Student: The target is a chaperone DnaJ C-terminal domain-containing protein from a marine sediment metagenome: MGEGETGARGGSSGNLYITLSALTHQFFTRDGDNILYELAINFAEAALGTEVKVPTLDGEVKLKITAGCQTGKVFQFKNKGISHLHRSGRGDQLVTLRIVTPDKLTKEQRQLFQELANSLNPAKSR

The starting binder is a nanobody: EVQLVESGGGLVQAGGSLRLSCVASGIIVSKILMAWYRQPPGNERDWVATIWQDALSYADSVKGRFTVSRDNAKNTLYLQMNSLEPEDTATYYCWDGRRKIWGQGTLVTVSS

Here is the predicted structure of the unmutated complex.
Amino acid sequence: MGEGETGARGGSSGNLYITLSALTHQFFTRDGDNILYELAINFAEAALGTEVKVPTLDGEVKLKITAGCQTGKVFQFKNKGISHLHRSGRGDQLVTLRIVTPDKLTKEQRQLFQELANSLNPAKSR
Amino acid sequence: EVQLVESGGGLVQAGGSLRLSCVASGIIVSKILMAWYRQPPGNERDWVATIWQDALSYADSVKGRFTVSRDNAKNTLYLQMNSLEPEDTATYYCWDGRRKIWGQGTLVTVSS
């Protein structure tokens, strides 16, 4: 990415925020012939387990995420990276898991989170 | 808000050519993985081609016949389809790989 991905540039505060958001939302990052991809899932998906479609250069690939997975787990998709310049074959795609929490909740979602919080920590609930 | 609008589909004879366009707003097509998919009648969507930075990838069934490209000034993705076959009949979709957002699709019908 050009000038914008290396940090904030002058202008309004909105430009600074958008630039930082673009960097944190990068889909693929290239490391030599390997592709680095951050897979974001929510905490419910992580706790229950899920199956997600992960984009690759060759279309989507299904990835099973087992219940109880943690941020930082790396999945390797062999030969899904960039073609080598002067030899046969391709690098890999490395998929790193990131568990995210929502920053906006509907009224119904807030109630569900409150009930879940009480259930998971009953010693502190009323 | 991200919007993808495909156009350029139509009826074409086998052996013919079409060029599909996908005009994007709310994203910058040069900065994300973009792809074309197609959905044949009664079937699931199949991956066709991907463009990310200078990397291009094609499904085996279209290699040598289809070319994906983009015009950064117009924020537009293209699919040039040559030597069309009846098996290429499908609704073609532009896809934003970041947000997994689809366009509305454009129908391509290839008659023998």
């Amino acid at each position: 990415m050009g000038e914008g991905e290396t940090g904030a540039r002058g202008g309004s505060s909105g430009n600074l925020y958008i630039t930082l958001s673009a960097l944190t939302h990068q889909f693929f990052t290239r490391d030599g012939d390997n592709i680095l991809y951050e897979l974001a899932i929510n905490f419910a998906e992580a706790a229950l387990g899920t199956e997600v479609k992960v984009p690759t250069l060759d279309g989507e690939v299904k990835l099973k995420i087992t219940a109880g997975c943690q941020t930082g787990k790396v999945f390797q998709f062999k030969n899904k990276g960039i073609s080598h310049l002067h030899r046969s074959g391709r690098g890999d795609q490395l998929v790193t898991l990131r568990i995210v929490t929502p920053d906006k909740l509907t009224k119904e979602q807030r109630q569900l989170f409150q009930e879940l919080a009480n259930s998971l920590n009953p010693a502190k609930s009323r | 808000e991200v919007q993808l609008v495909e156009s350029g589909g139509g009826l074409v004879q086998a052996g013919g050519s079409l060029r599909l366009s996908c005009v994007a707003s709310g994203i910058i097509v040069s900065k994300i993985l973009m792809a074309w998919y197609r959905q044949p009648p009664g079937n699931e969507r199949d991956w066709v081609a991907t463009i990310w930075q200078d990397a291009l990838s094609y499904a085996d069934s279209v290699k040598g016949r289809f070319t994906v490209s983009r015009d950064n000034a117009k924020n537009t993705l293209y699919l040039q389809m040559n030597s069309l076959e009846p098996e290429d009949t499908a609704t073609y979709y532009c896809w934003d790989g970041r947000r997994k957002i689809w366009g509305q699709g454009t129908l391509v019908t290839v008659s023998s």

How does it sit?

Tutor: Numbering runs sequentially along each chain, without an antibody scheme. The binder's CDR2 lies against the target's Leu57 and nearby hydrophobic residues, with binder Asp54 forming a salt bridge to target Arg30. CDR3 reaches the target's His25–Phe27 loop and Lys53, Pro55 and Glu60. The structures are models, and every verdict on whether binding rises, falls or holds comes from computation rather than measurement.

Student: Call the best design so far the template, with all substitutions made in the binder. What does p.Trp52Ser do? That CDR2 tryptophan rests against target Phe28, Thr29, Arg30, Ile35, Leu57 and Ile82.

Tutor: The variant is predicted to bind far worse, and no reliable pose emerges. Serine is probably too small and polar to cover this largely hydrophobic patch.

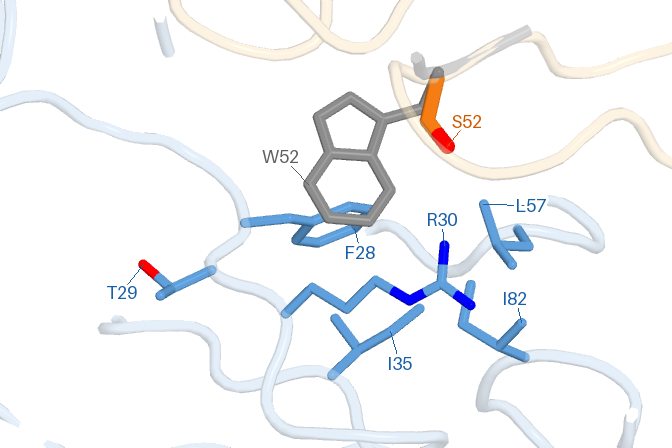
p.Trp52Ser near target Phe28, Ile35 and Leu57, with the old side chain gray, the new one orange and target residues blue. In every panel, a dashed line is a polar contact in that particular model; a bond that most other predictions lack is treated as absent in the text.

Student: And p.Trp52Tyr+p.Ser57Val? Binder Ser57, also in CDR2, touches target Leu57 and hydrogen-bonds to Asp58.

Tutor: Computed binding goes down sharply, and the placement is uncertain. Tyrosine may not replace the broader indole ring, but this round cannot separate the two substitutions.

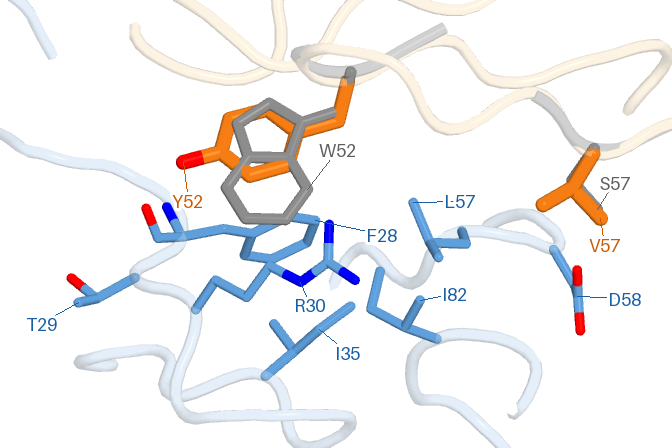
p.Trp52Tyr+p.Ser57Val with target Phe28, Ile35, Leu57 and Asp58.

Student: In CDR3, Lys100 hydrogen-bonds to the target's Lys53 backbone and forms a salt bridge with Glu60. What about p.Lys100His?

Tutor: It is computed to be unfavorable, without a dependable pose. Shorter and mostly uncharged, histidine may give up lysine's polar contacts while offering little in return.

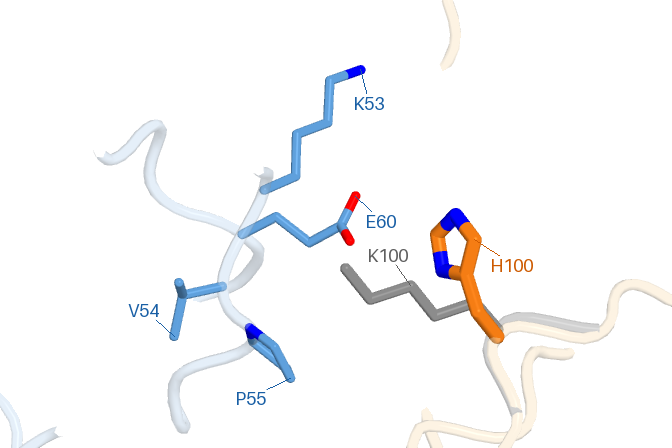
p.Lys100His with target Lys53, Val54, Pro55 and Glu60.

Student: Lys31 in CDR1 has no lasting contact with the target. How does p.Lys31Tyr fare?

Tutor: It is predicted to bind much worse, and the model cannot place it with confidence. The contacts don't explain this; perhaps the bulky ring disturbs the loop.

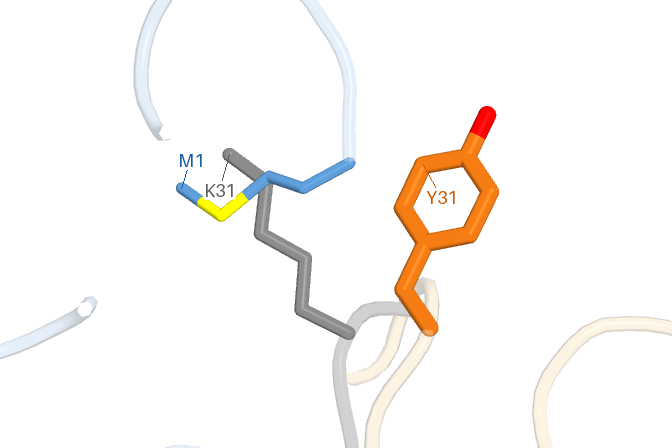
p.Lys31Tyr near target Met1.

Student: Next is p.Arg98Trp+p.Lys100Phe, both in CDR3. Arg98 lies along target His25, Gln26 and Phe27, hydrogen-bonding to the His25 backbone, while Lys100 holds Lys53 and Glu60.

Tutor: Computed binding goes up, and this becomes the template. The binder repositions: Trp98 hydrogen-bonds to target Gln26 and meets Phe27, while Phe100 covers Lys53, Val54, Pro55 and Glu60. The binder's framework Tyr37 gains a hydrogen bond to the target's Glu60 backbone. Burying nonpolar surface plausibly outweighs the lost salt bridge, though neither substitution can take the credit alone.

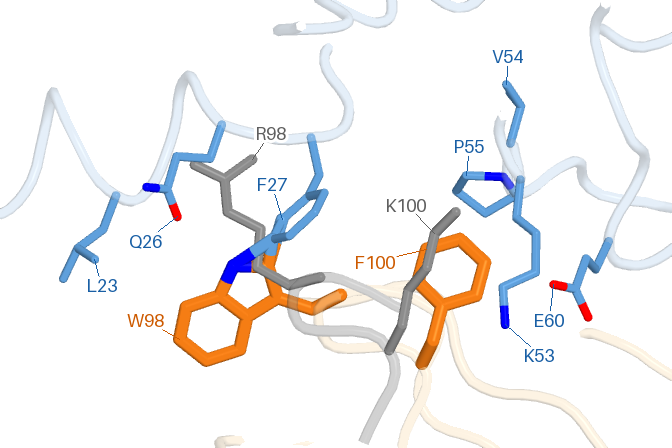
p.Arg98Trp+p.Lys100Phe with target Gln26, Phe27, Lys53, Val54, Pro55 and Glu60.

Student: What about p.Ser57Val by itself? Here the serine touches target Leu57 and hydrogen-bonds to both its backbone and Asp58.

Tutor: This is computed to be favorable and is carried forward. Valine gives up the hydrogen bonds but stays against target Leu57, which binder Leu33 and Ala55 move away from as the pose adjusts. A hydrophobic neighbor seems to suit that leucine. This also points toward Tyr52 as the trouble in round two, although the template differed.

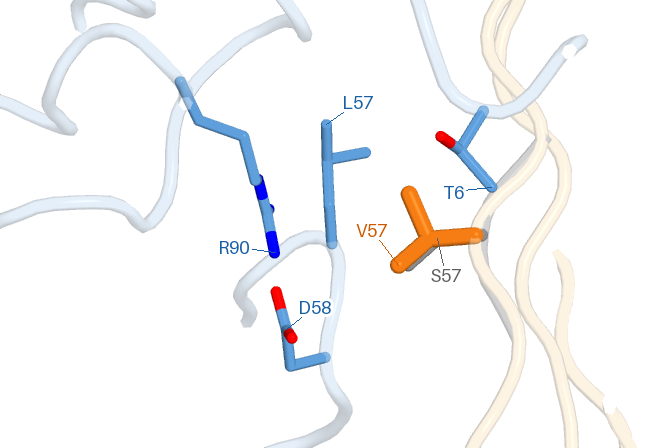
p.Ser57Val with target Leu57, Asp58 and Arg90.

Student: Thr50 in CDR2 also leans on target Leu57 and hydrogen-bonds to its backbone. What happens with p.Thr50Gln?

Tutor: The prediction is much worse binding, with no trustworthy pose. Glutamine can form hydrogen bonds, but it is probably too long for so close an approach to the backbone.

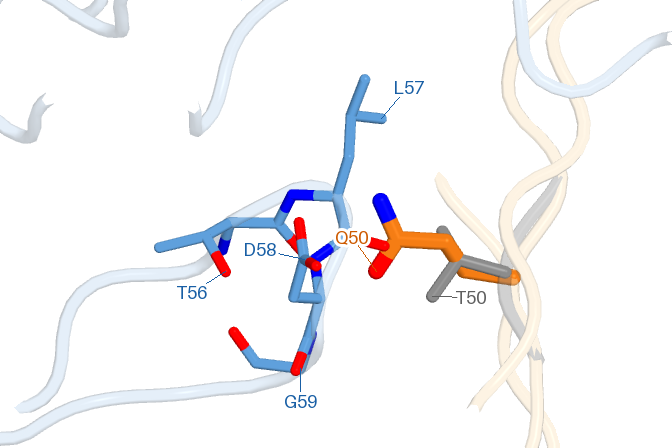
p.Thr50Gln with target Thr56, Leu57, Asp58 and Gly59.

Student: And p.Thr50Phe+p.Phe100Val, replacing that same threonine and the ring over target Lys53, Val54, Pro55 and Glu60?

Tutor: The pair is computed to be strongly unfavorable, and the pose is again unresolved. Phe50 lacks the hydroxyl and may crowd the backbone, while Val100 would cover less surface. Either could be responsible.

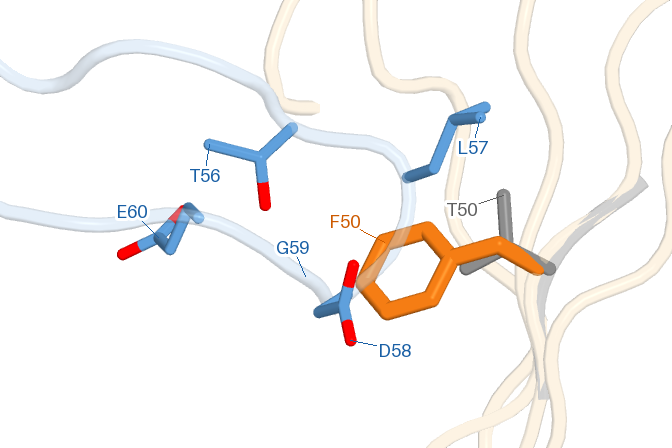
The p.Thr50Phe substitution with target Thr56, Leu57, Asp58, Gly59 and Glu60.

Student: Binder Leu56 in CDR2 makes no consistent target contact. What does p.Leu56Asn do?

Tutor: Computed binding goes down. Asparagine finds no stable partner either, yet the pose moves. The contacts offer no explanation, though leucine might help shape CDR2.

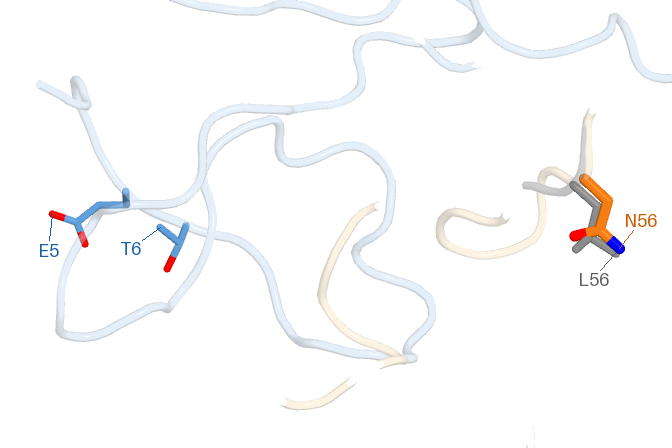
p.Leu56Asn near target Glu5 and Thr6.

Student: In the current template, Trp98 sits against target Phe27 and Phe28. How about p.Trp98Phe?

Tutor: The variant is predicted to bind better and becomes the template. Phe98 keeps both aromatic partners and also contacts target Gln26. The smaller, wholly nonpolar ring probably fits this loop more snugly.

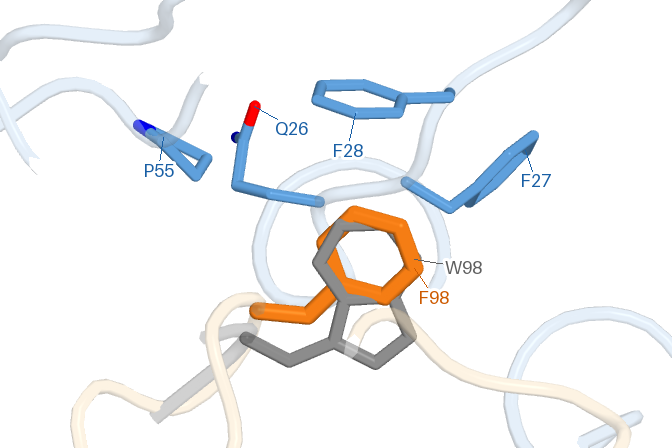
p.Trp98Phe with target Gln26, Phe27, Phe28 and Pro55.

Student: Then p.Phe98Tyr adds a hydroxyl to that ring beside target Gln26, Phe27 and Phe28.

Tutor: Computed binding falls steeply. Tyr98 keeps Gln26 and Phe27 but loses Phe28, and the binder shifts. Its Trp52 picks up target Thr29, but Leu33 leaves target Pro55, Val57 leaves Arg90, and Trp95 leaves Gly59. The hydroxyl may be hard to accommodate where the ring tip meets nonpolar surface.

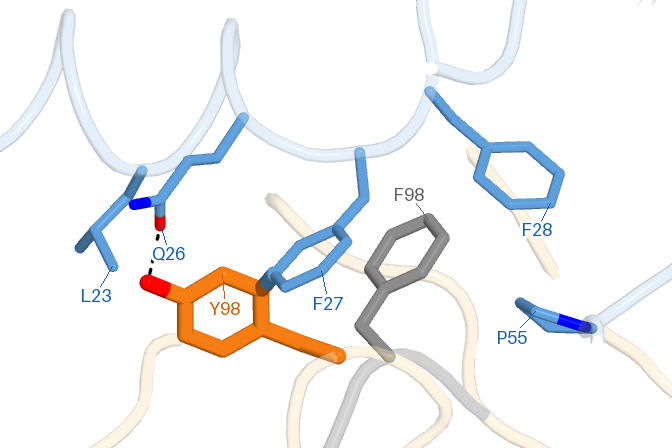
p.Phe98Tyr with target Gln26, Phe27, Phe28 and Pro55.

Student: Binder Lys31 now just grazes target Met1. What follows from reversing its charge with p.Lys31Glu?

Tutor: Computed binding is essentially unchanged, so the template stays. Glutamate has no persistent target contact, suggesting that charge matters little here.

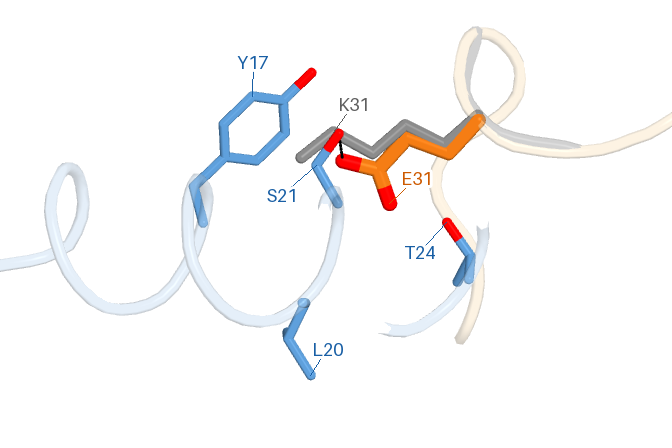
p.Lys31Glu near target Tyr17, Leu20, Ser21 and Thr24.

Student: What about p.Leu33Asn+p.Phe98Trp? Leu33 in CDR1 touches target Phe28 and Pro55, and Phe98 spans Gln26 to Phe28.

Tutor: Together they are predicted to bind far worse. Asn33 retains only target Phe28, and Trp98 only Phe27. In the altered pose, binder Trp47 gains target Leu57 and Trp52 gains Thr29, but the Tyr37 hydrogen bond goes, as do the Val57–Arg90 and Trp95–Gly59 contacts. Tryptophan already trails phenylalanine at 98, and a polar residue at 33 probably adds to the cost.

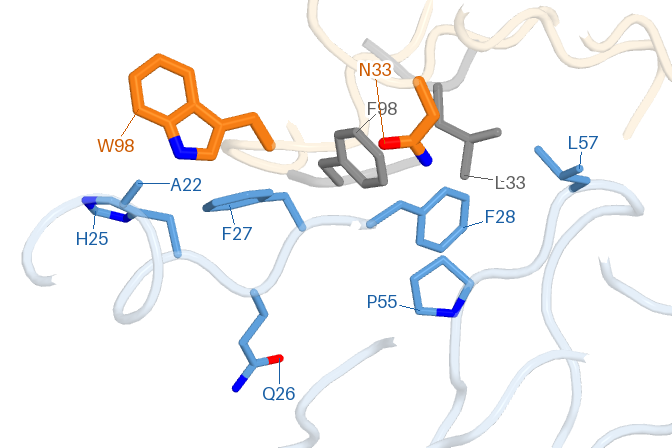
p.Leu33Asn+p.Phe98Trp with target Phe27, Phe28, Pro55 and Leu57.

Student: Arg99 in CDR3 has no regular partner on the target. How does p.Arg99Trp turn out?

Tutor: It is computed to be very unfavorable. Trp99 reaches target Leu23, but the binder moves, with the same contacts gained and lost elsewhere as for Tyr98. The new hydrophobic contact may draw it out of a better arrangement.

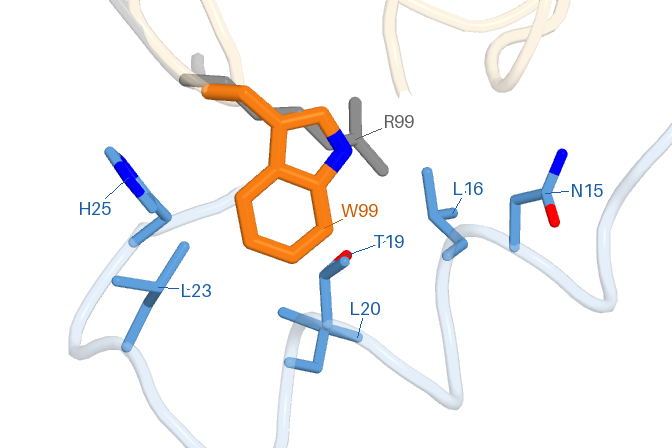
p.Arg99Trp with target Leu20, Leu23 and His25.

Student: Consider p.Leu33Phe+p.Trp95Leu. Leu33 meets target Phe28 and Pro55, while Trp95 in CDR3 covers Pro55, Gly59 and Glu60.

Tutor: Computed binding drops a long way, and no convincing pose remains. Both replacements are hydrophobic, so shape around target Pro55 likely matters, but their effects cannot be told apart.

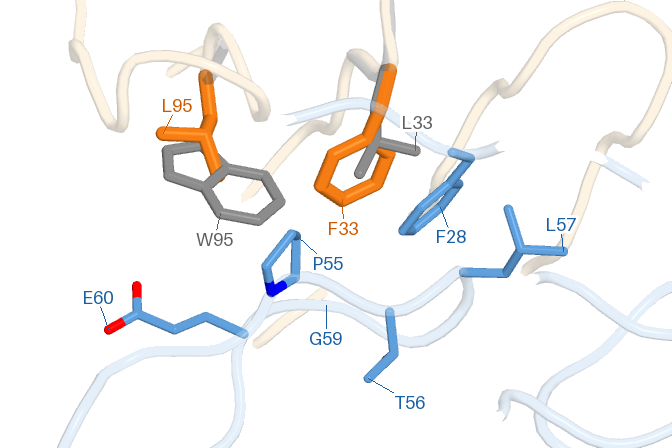
p.Leu33Phe+p.Trp95Leu with target Phe28, Pro55, Gly59 and Glu60.

Student: And p.Lys31Ser, at the lysine that brushes target Met1?

Tutor: It is predicted to bind about as well as the template, which is retained. Serine makes no lasting contact. This position seems to accept several polar side chains, despite the earlier result with bulky tyrosine.

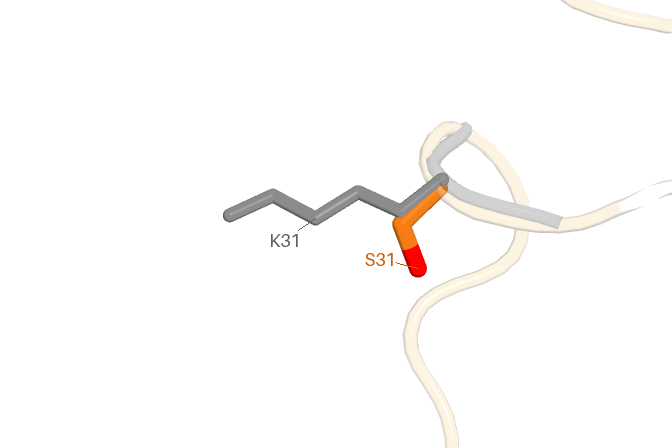
p.Lys31Ser, with no target residue close enough to be drawn.

Student: What of p.Gly97Ser+p.Phe98Leu in CDR3? Gly97 only skims target Pro55, next to Phe98 on Gln26, Phe27 and Phe28.

Tutor: The combination is computed to be highly unfavorable. Ser97 lightly touches target Phe27, Phe28 and Pro55, and Leu98 holds only Phe27. The binder slips, exchanging other contacts as it does with Tyr98. Losing the flat ring or glycine's backbone freedom could each explain it.

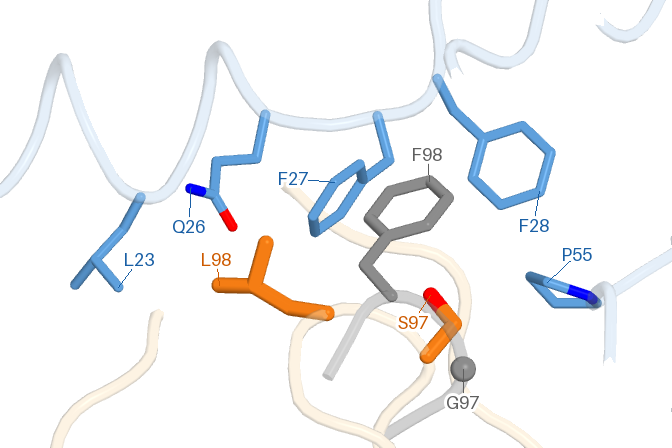
p.Gly97Ser+p.Phe98Leu with target Gln26, Phe27, Phe28 and Pro55.

Student: Binder Ala55 in CDR2 makes only glancing contact with target Leu57 and Ile82. What does p.Ala55Arg give?

Tutor: Much worse binding is predicted, and the pose becomes unreliable. A long, charged side chain probably fits poorly beside those hydrophobic residues and the target's own positive Arg30.

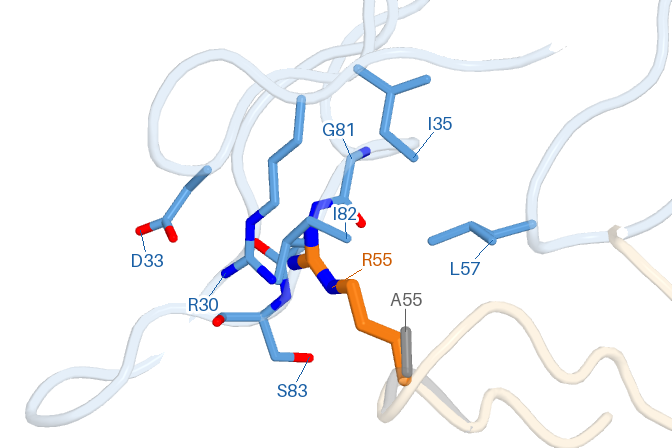
p.Ala55Arg with target Arg30, Ile35, Leu57 and Ile82.

Student: How about p.Trp95Lys+p.Phe98Trp? Trp95 lies over target Pro55, Gly59 and Glu60, and Phe98 against Gln26, Phe27 and Phe28.

Tutor: Computed binding goes down substantially. Lys95 forms a salt bridge with target Glu60, and Trp98 keeps the same partners. However, binder Leu33 loses target Pro55, Phe100 loses Val54, and Tyr37 loses its hydrogen bond. The charge pair seems a poor replacement for the ring's packing, although Trp98 may share the blame.

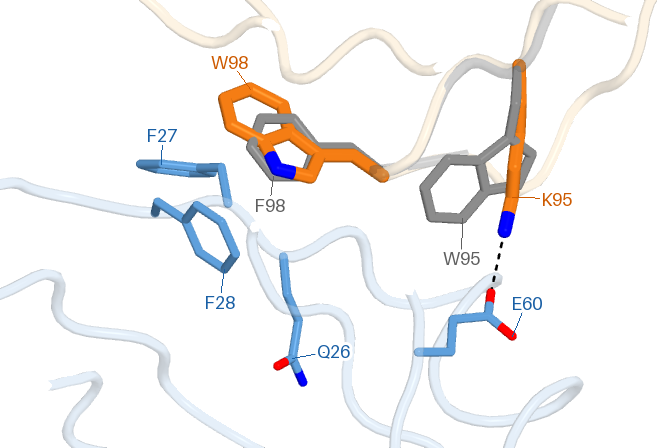
p.Trp95Lys+p.Phe98Trp with target Gln26, Phe27, Phe28 and Glu60.

Student: Which design comes out best overall?

Tutor: The template from round ten, which carries p.Ser57Val+p.Arg98Phe+p.Lys100Phe relative to the start. It has a confidently modelled interface and is predicted to bind far better than the starting nanobody: EVQLVESGGGLVQAGGSLRLSCVASGIIVSKILMAWYRQPPGNERDWVATIWQDALVYADSVKGRFTVSRDNAKNTLYLQMNSLEPEDTATYYCWDGFRFIWGQGTLVTVSS

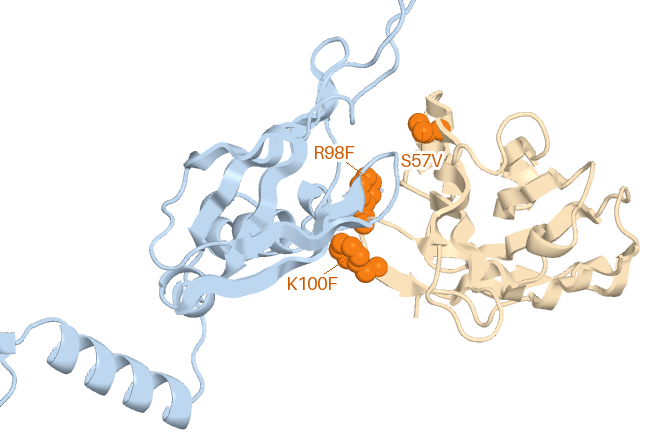
The final complex, with the target pale blue, the binder pale orange and the side chains that differ from the start as orange spheres.

Student: So what does this target want from a binder?

Tutor: The predictions favor closely fitted hydrophobic side chains. Binder Trp52 supplies a broad ring for target Phe28, Ile35, Leu57 and Ile82, and Val57 adds a compact nonpolar neighbor for target Leu57. Phenylalanine is the preferred residue tried at binder position 98, against target Gln26 to Phe28. Binder Leu33, Trp95 and Phe100 surround target Pro55, though the evidence for each comes from paired substitutions.

Polar contacts complete the modelled interface: binder Thr50 and Tyr37 hydrogen-bond to the backbones of target Leu57 and Glu60, and binder Asp54 pairs with target Arg30. Of these, only Thr50 is tested, and the predictions favor keeping it.

They argue against shrinking the binder's Trp52, adding a hydroxyl at 98, putting bulky residues at 50 or 55, or trading the ring at 95 for a salt bridge. Even binder positions with little contact need care: 31 tolerates glutamate or serine, but Tyr31, Asn56 and Trp99 all lower computed binding.